User: The target is a lipocalin-like domain-containing protein from Cytophagales: MHTKYISGLVLTLFCLMGTTCRQAPEALDPFYDKTWLHAVEEDSAEVEVYRPNTYAFPPSRGRTGFSLSADGTFRLFTIAPTDGLEEHPGRWKKVKDDVLRIRFAAEQPEGFDLQIISLAPDLLKIKKVPTKAP

The starting binder is a nanobody: QVQLVESGGGLVRPGGSLRLSCAASGSISSLDSVGWYRQAPGKQRELVARIFSSGNINYADSVKGRFTISRDNAKNAVYLQMNSLKPEDTAVYYCNAIDLDDPIKEYWGQGTQVTVSS

Predicted structure:
Amino acid sequence: MHTKYISGLVLTLFCLMGTTCRQAPEALDPFYDKTWLHAVEEDSAEVEVYRPNTYAFPPSRGRTGFSLSADGTFRLFTIAPTDGLEEHPGRWKKVKDDVLRIRFAAEQPEGFDLQIISLAPDLLKIKKVPTKAP
Amino acid sequence: QVQLVESGGGLVRPGGSLRLSCAASGSISSLDSVGWYRQAPGKQRELVARIFSSGNINYADSVKGRFTISRDNAKNAVYLQMNSLKPEDTAVYYCNAIDLDDPIKEYWGQGTQVTVSS
């Protein structure tokens, strides 16, 4: 009894610790299937904060944002001079574990690298990585 | 590979209308977006209008309210209805299509001249 219990406990602990053996969702899963809007009020230094478009933002004239799809597409949403929303299609790829490279169609806007500082379902913190040295 | 051919350009008086057509040699239903650019002599090519597969549309500020872009996927065609034309709309108009493959592919037509003068 005690030997089977100890063996069972050890196996249970390994199986519970083996929950790490269940492959976690892809690291970028929280990015997908939503539009991230710039919560500029929460920015600090060079870290930009984004929240899903379902977040209860304070009133504003509009917000820049973006979306990513698992198929590698990237869409940037900007505010036109006339306060209209503009869409800029592009692609993303992972170049490091925490860095995505963004490129756009039609030469505009210029691409950039996006460093992920933190990624959760309702909160995204990023840093735009400079593409040119001074 | 998609080939694009524009038609419908011409000479019109200020305040007039034209409808540009862009015929595609391949299916446009799988493309991310299709659109129109224009280039006046001595100026850079600029976006006029782009319609996305989502149904979203970008317009240049200078044409909002006067121009309307549309597409017909069954006919593989893109249209630009241009109303209330002004002399500053004079340019060569180019059809453009974007395929968001890796790498991104862009297709351009040869252009059609639009001239607005009294």

Where do they meet?

Advisor: Mainly along the target's strands, from Thr73 to Arg91, and around Ala105. Numbering is sequential along each chain, not an antibody scheme. All structures and effects on binding here are computed rather than measured.

User: The first candidate has arginine in place of binder Phe52, which rests against target Glu87 and Pro89. Is that favourable?

Advisor: No, it is predicted to be highly unfavourable, with no reliable binding arrangement. A flexible, charged side chain probably cannot replace the flat ring, even beside a glutamate.

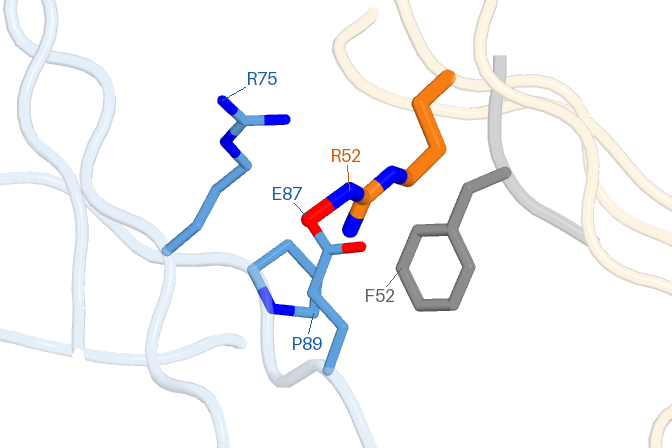
Arginine (orange) in place of Phe52 (gray), with target Arg75, Glu87 and Pro89 (blue). Here and below, any dashes link polar atoms that lie close in one sampled model; the description keeps to bonds found in a majority of the models.

User: How do leucine in place of Asp32 and serines in place of Ile98 and Ile104 alter recognition?

Advisor: Asp32 forms a salt bridge with target Arg75, both isoleucines touch target Ala105, and Ile104 also meets target Gly90, Arg91 and Phe104. Predicted recognition worsens sharply, and placement becomes uncertain. Losing either the charge pair or the nonpolar packing could be responsible.

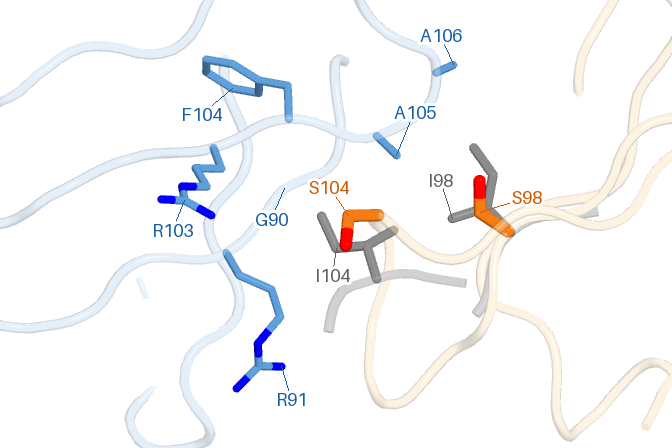
Serines at 98 and 104, overlaid on the incumbent's pose near target Arg91 and Ala105.

User: Rate tyrosines in place of Phe52 and Asn56, with glutamate in place of Ile104.

Advisor: Asn56 hydrogen-bonds to target Glu87, while the other two supply the packing just described. The combination hurts badly in the prediction, leaving no dependable pose. Glutamate may suit a packed position poorly, but its effect is not isolated.

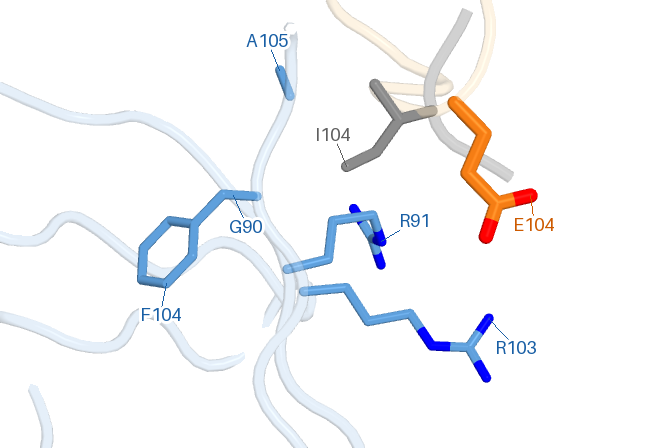
Glutamate at 104, overlaid on the incumbent's pose near target Arg91 and Phe104.

User: What does threonine in place of Phe52, the ring against target Glu87 and Pro89, do to affinity?

Advisor: It greatly lowers predicted affinity, and no convincing complex emerges. Threonine is probably too short to cover that surface.

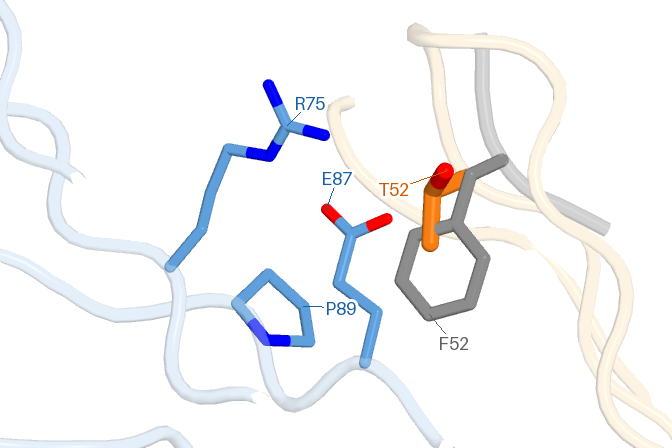
Threonine at 52, with target Arg75, Glu87 and Pro89.

User: Is glycine in place of Ile104, which lies against target Gly90, Arg91, Phe104 and Ala105, favourable?

Advisor: No, it is predicted to be very unfavourable, and the binder has no clear placement. Glycine removes the side chain that fills this patch and may also make the loop too flexible.

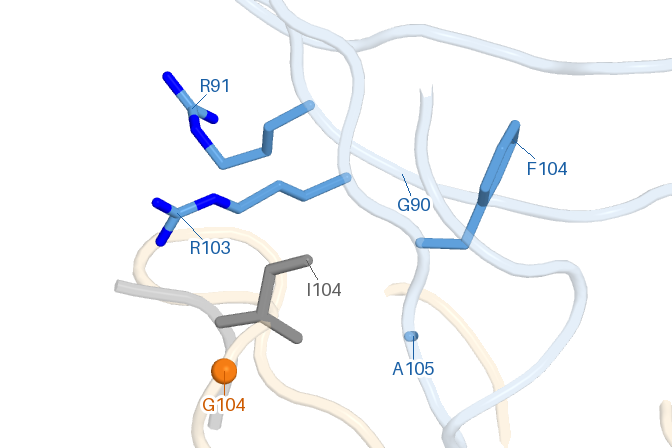
Glycine at 104, overlaid on the incumbent's pose near target Gly90, Arg91, Phe104 and Ala105.

User: How does lysine in place of Tyr59, which only grazes target Glu86, alter recognition?

Advisor: Predicted recognition improves, and this candidate becomes the incumbent. Lysine also just brushes Glu86, so direct contacts do not explain the gain. Longer-range attraction to the acid may contribute.

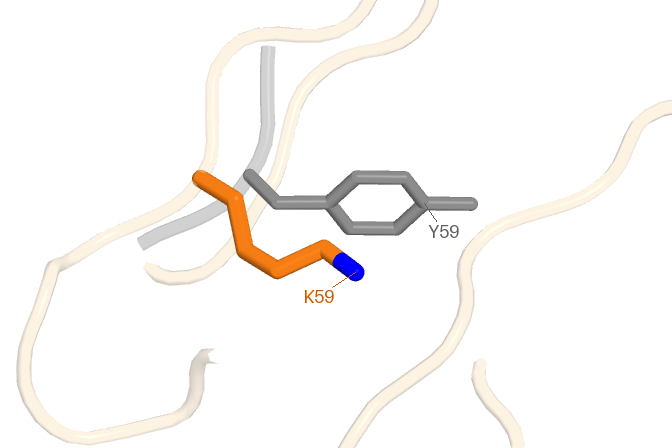
Lysine in place of Tyr59, with no target residue close enough to draw.

User: Rate methionine in place of Phe52, lysine in place of Leu100 and tyrosine in place of Asp101.

Advisor: Phe52 covers target Glu87 and Pro89. Leu100 lies against target Thr73, Pro89 and Gly90, and its backbone hydrogen-bonds to target Arg91, which Asp101 skims. The changes hurt modelled binding severely, leaving no trustworthy placement. Disrupted packing around Pro89 is a plausible cause.

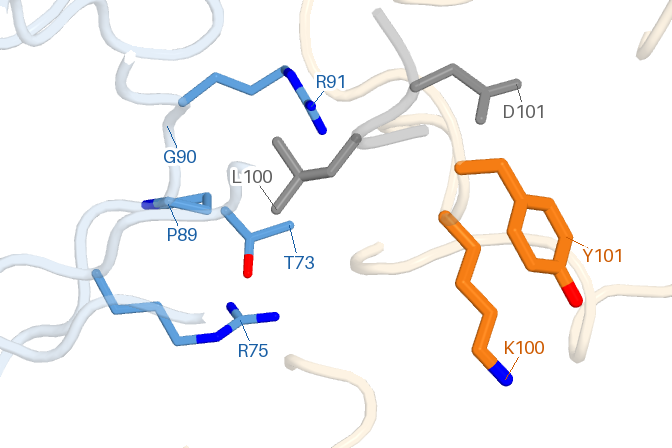
Lysine at 100 and tyrosine at 101, overlaid on the incumbent's pose near target Thr73, Pro89 and Arg91.

User: What does phenylalanine in place of Leu31, which has no lasting target contact, do to affinity?

Advisor: Predicted affinity holds about steady, so leucine stays. The ring finds no stable partner either, which probably explains the indifference.

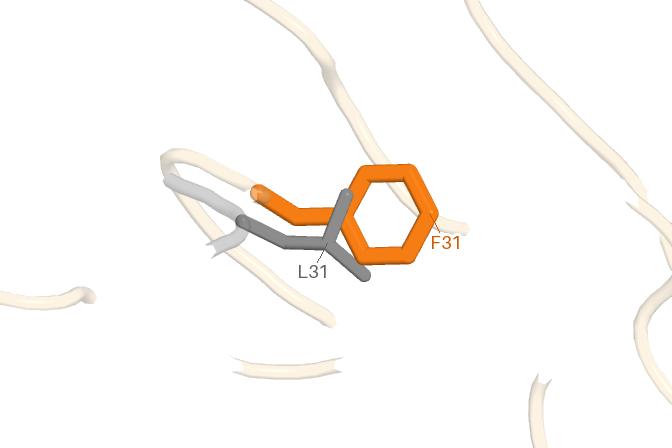
Phenylalanine at 31, with no target residue close enough to draw.

User: Is glutamine in place of Asn58 a favourable change?

Advisor: Asn58 sits against target Glu86 and hydrogen-bonds to the backbone of target Glu87. The change is expected to be strongly unfavourable, and the pose becomes unreliable. The extra methylene probably pushes the amide out of bonding position.

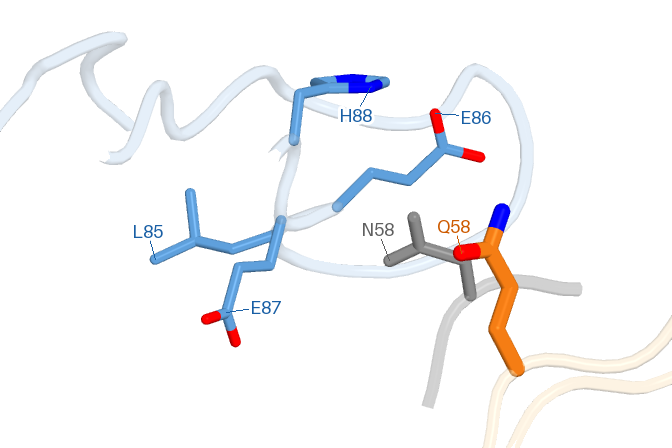
Glutamine at 58, with target Leu85 through His88.

User: How does recognition respond to tyrosine in place of Lys59, phenylalanine in place of Ile98 and histidine in place of Leu100?

Advisor: On the target, these binder residues respectively graze Glu86, touch Ala105 and cover the Pro89 patch. Modelled recognition becomes far worse, without a settled pose. Tyrosine undoes an earlier gain, and the other rings may fit poorly where aliphatic side chains sat.

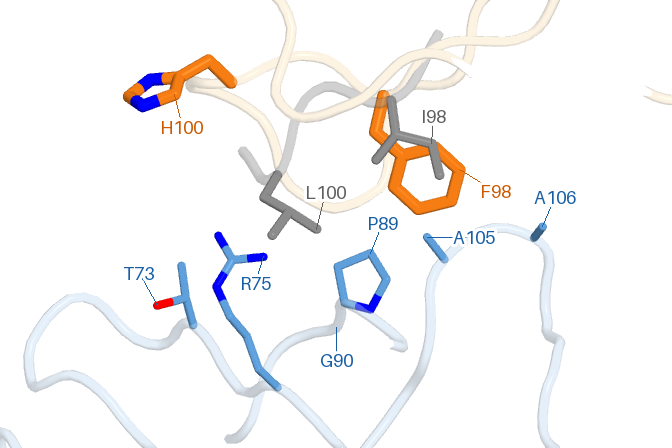
Histidine at 100 and phenylalanine at 98, overlaid on the incumbent's pose near target Pro89 and Ala105.

User: Rate histidine in place of Glu106.

Advisor: Binder Glu106 touches target Ala106 and hydrogen-bonds to its backbone. The change helps predicted binding, so His106 joins Lys59 in the incumbent. Histidine bonds to the backbone of target Ala105 instead, while binder Asp32 and Asp61 gain packing against target Pro89 and Thr82, respectively. The new bond may seat the nanobody better.

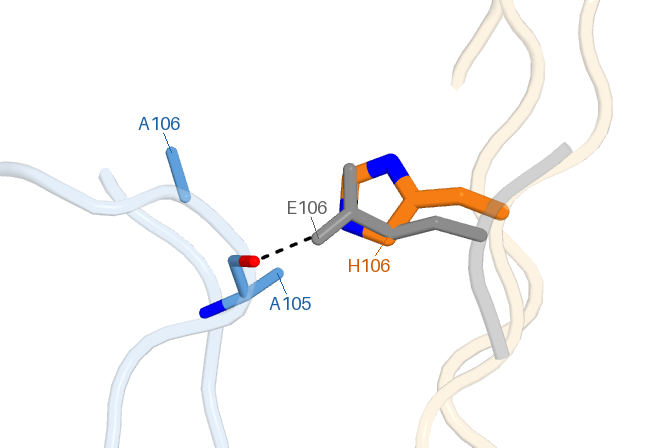
Histidine at 106, with target Ala105 and Ala106.

User: What does glycine in place of Asp102, which leans on target Arg91, do to affinity?

Advisor: It lowers predicted affinity and is not kept. Glycine's backbone hydrogen-bonds to Arg91, but binder Leu100 loses its packing against target Gly90. Removing an acid beside arginine, or loosening the loop, may outweigh the new bond.

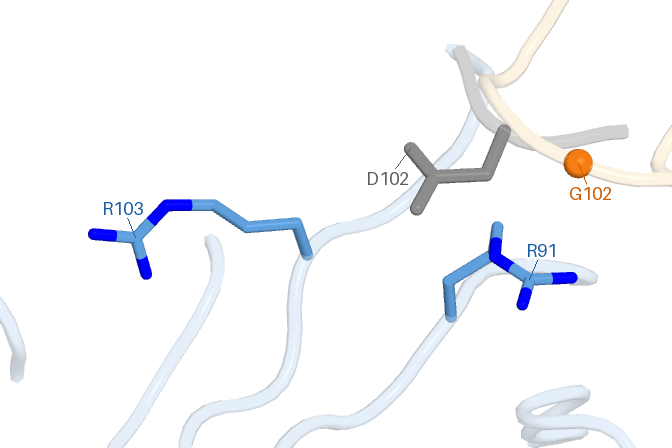
Glycine at 102, with target Arg91 and Arg103.

User: In this incumbent, is arginine in place of Phe52 favourable?

Advisor: Phe52 still lies against target Glu87 and Pro89. The change is again computed to be highly unfavourable, with no credible pose. The gains elsewhere apparently cannot compensate for losing the ring.

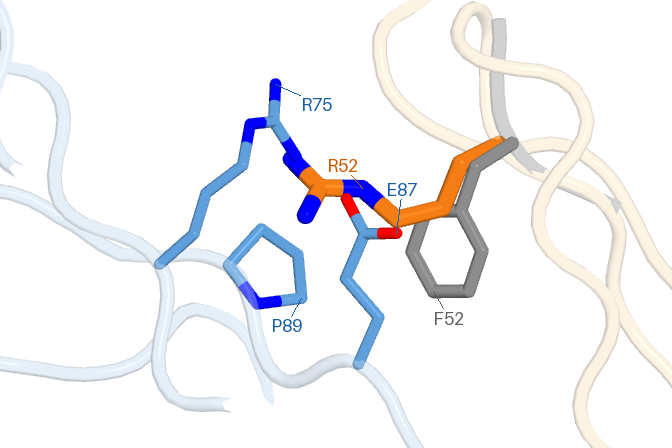
Arginine at 52, overlaid on the incumbent's pose near target Arg75, Glu87 and Pro89.

User: How does leucine in place of Phe52, on that same patch, alter recognition?

Advisor: Modelled recognition worsens greatly, and the binder's position is unresolved. Hydrophobicity alone seems insufficient.

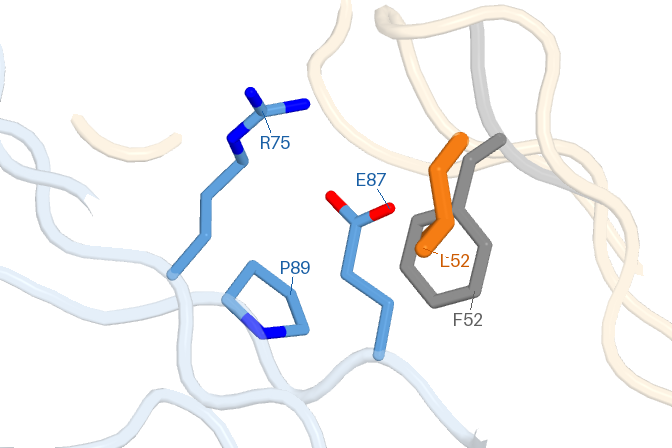
Leucine at 52, with target Arg75, Glu87 and Pro89.

User: Rate isoleucine in place of Asn56, glycine in place of Asp102 and serine in place of Pro103.

Advisor: Asn56 bonds to target Glu87, Asp102 touches target Arg91, and Pro103 has no steady partner. The combination helps predicted binding, and all three changes enter the incumbent. Ile56 nestles against target Phe77, Leu85, Glu86 and Glu87, while Gly102 and Ser103 only skim Arg91. Binder Leu100 loses its packing on target Pro89, and binder Asp32 nears the like-charged target Glu87. Isoleucine's nonpolar packing plausibly drives the gain, since glycine alone hurts, but no candidate isolates it.

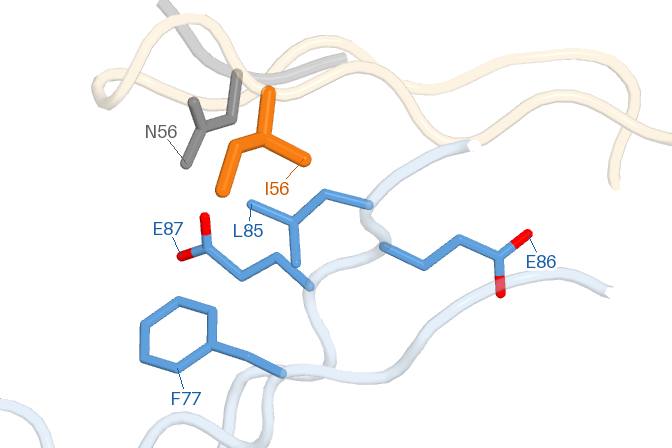
Isoleucine at 56, with target Phe77, Leu85, Glu86 and Glu87.

User: What does asparagine in place of Ile56, with prolines in place of Gly102 and Ser103, do to affinity?

Advisor: Ile56 covers the target's Phe77 and Leu85 patch, and the other two brush target Arg91. Predicted affinity falls, so the incumbent stands. Asn56 regains its bond to target Glu87, Pro102 meets Arg91, and Pro103 has no stable contact. Binder Leu100 recovers target Pro89, and binder Asp32 no longer crowds Glu87. Losing the isoleucine's packing may outweigh those repairs, though the prolines could also matter.

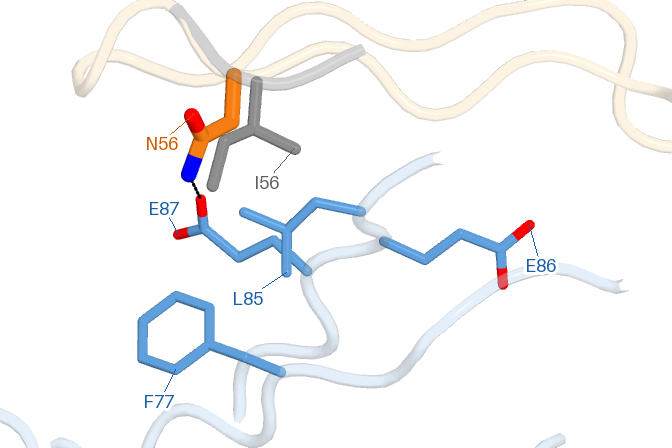
Asparagine at 56, with target Phe77, Leu85, Glu86 and Glu87.

User: Is isoleucine in place of Phe52, against target Glu87 and Pro89, favourable?

Advisor: No, it is predicted to be very unfavourable, although isoleucine touches both residues. Binder Leu100 regains target Pro89, while binder Asp32 loses both its Pro89 packing and its closeness to Glu87. These contacts hardly explain so large a loss, so the ring's shape may be what counts.

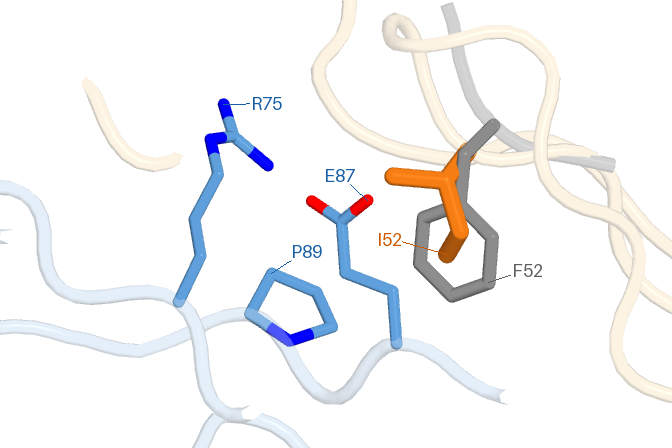
Isoleucine at 52, with target Arg75, Glu87 and Pro89.

User: Which design is best overall?

Advisor: The one carrying Ile56, Lys59, Gly102, Ser103 and His106, predicted to bind far better than the start: QVQLVESGGGLVRPGGSLRLSCAASGSISSLDSVGWYRQAPGKQRELVARIFSSGIINKADSVKGRFTISRDNAKNAVYLQMNSLKPEDTAVYYCNAIDLDGSIKHYWGQGTQVTVSS

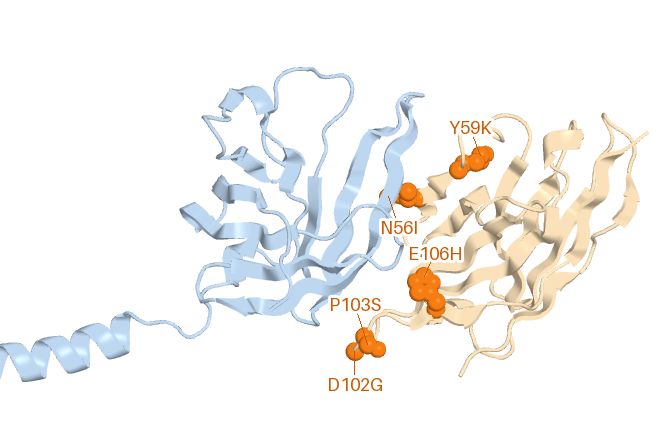
The final complex, target pale blue and binder pale orange, with changed side chains as orange spheres.

User: What does this target want from a binder?

Advisor: The predictions favour phenylalanine at 52 against target Glu87 and Pro89, and the short amide of Asn58 on Glu87's backbone. They also favour lysine at 59 near target Glu86, histidine at 106 bonding to target Ala105's backbone, and probably a nonpolar side chain at 56 beside target Phe77 and Leu85.

Binder position 104 seems to need bulk, which isoleucine supplies against target Arg91, Arg103 and Ala105. The binder's aliphatic Ile98 and Leu100, and Asp32's salt bridge to target Arg75, look worth keeping, though they are changed only in combinations. Binder Ser54 and Lys64 add hydrogen bonds to target Glu87 and Thr82, respectively.

The predictions argue against swapping the ring at 52 for charged, small or aliphatic side chains, lengthening 58, or stripping the side chain from 104.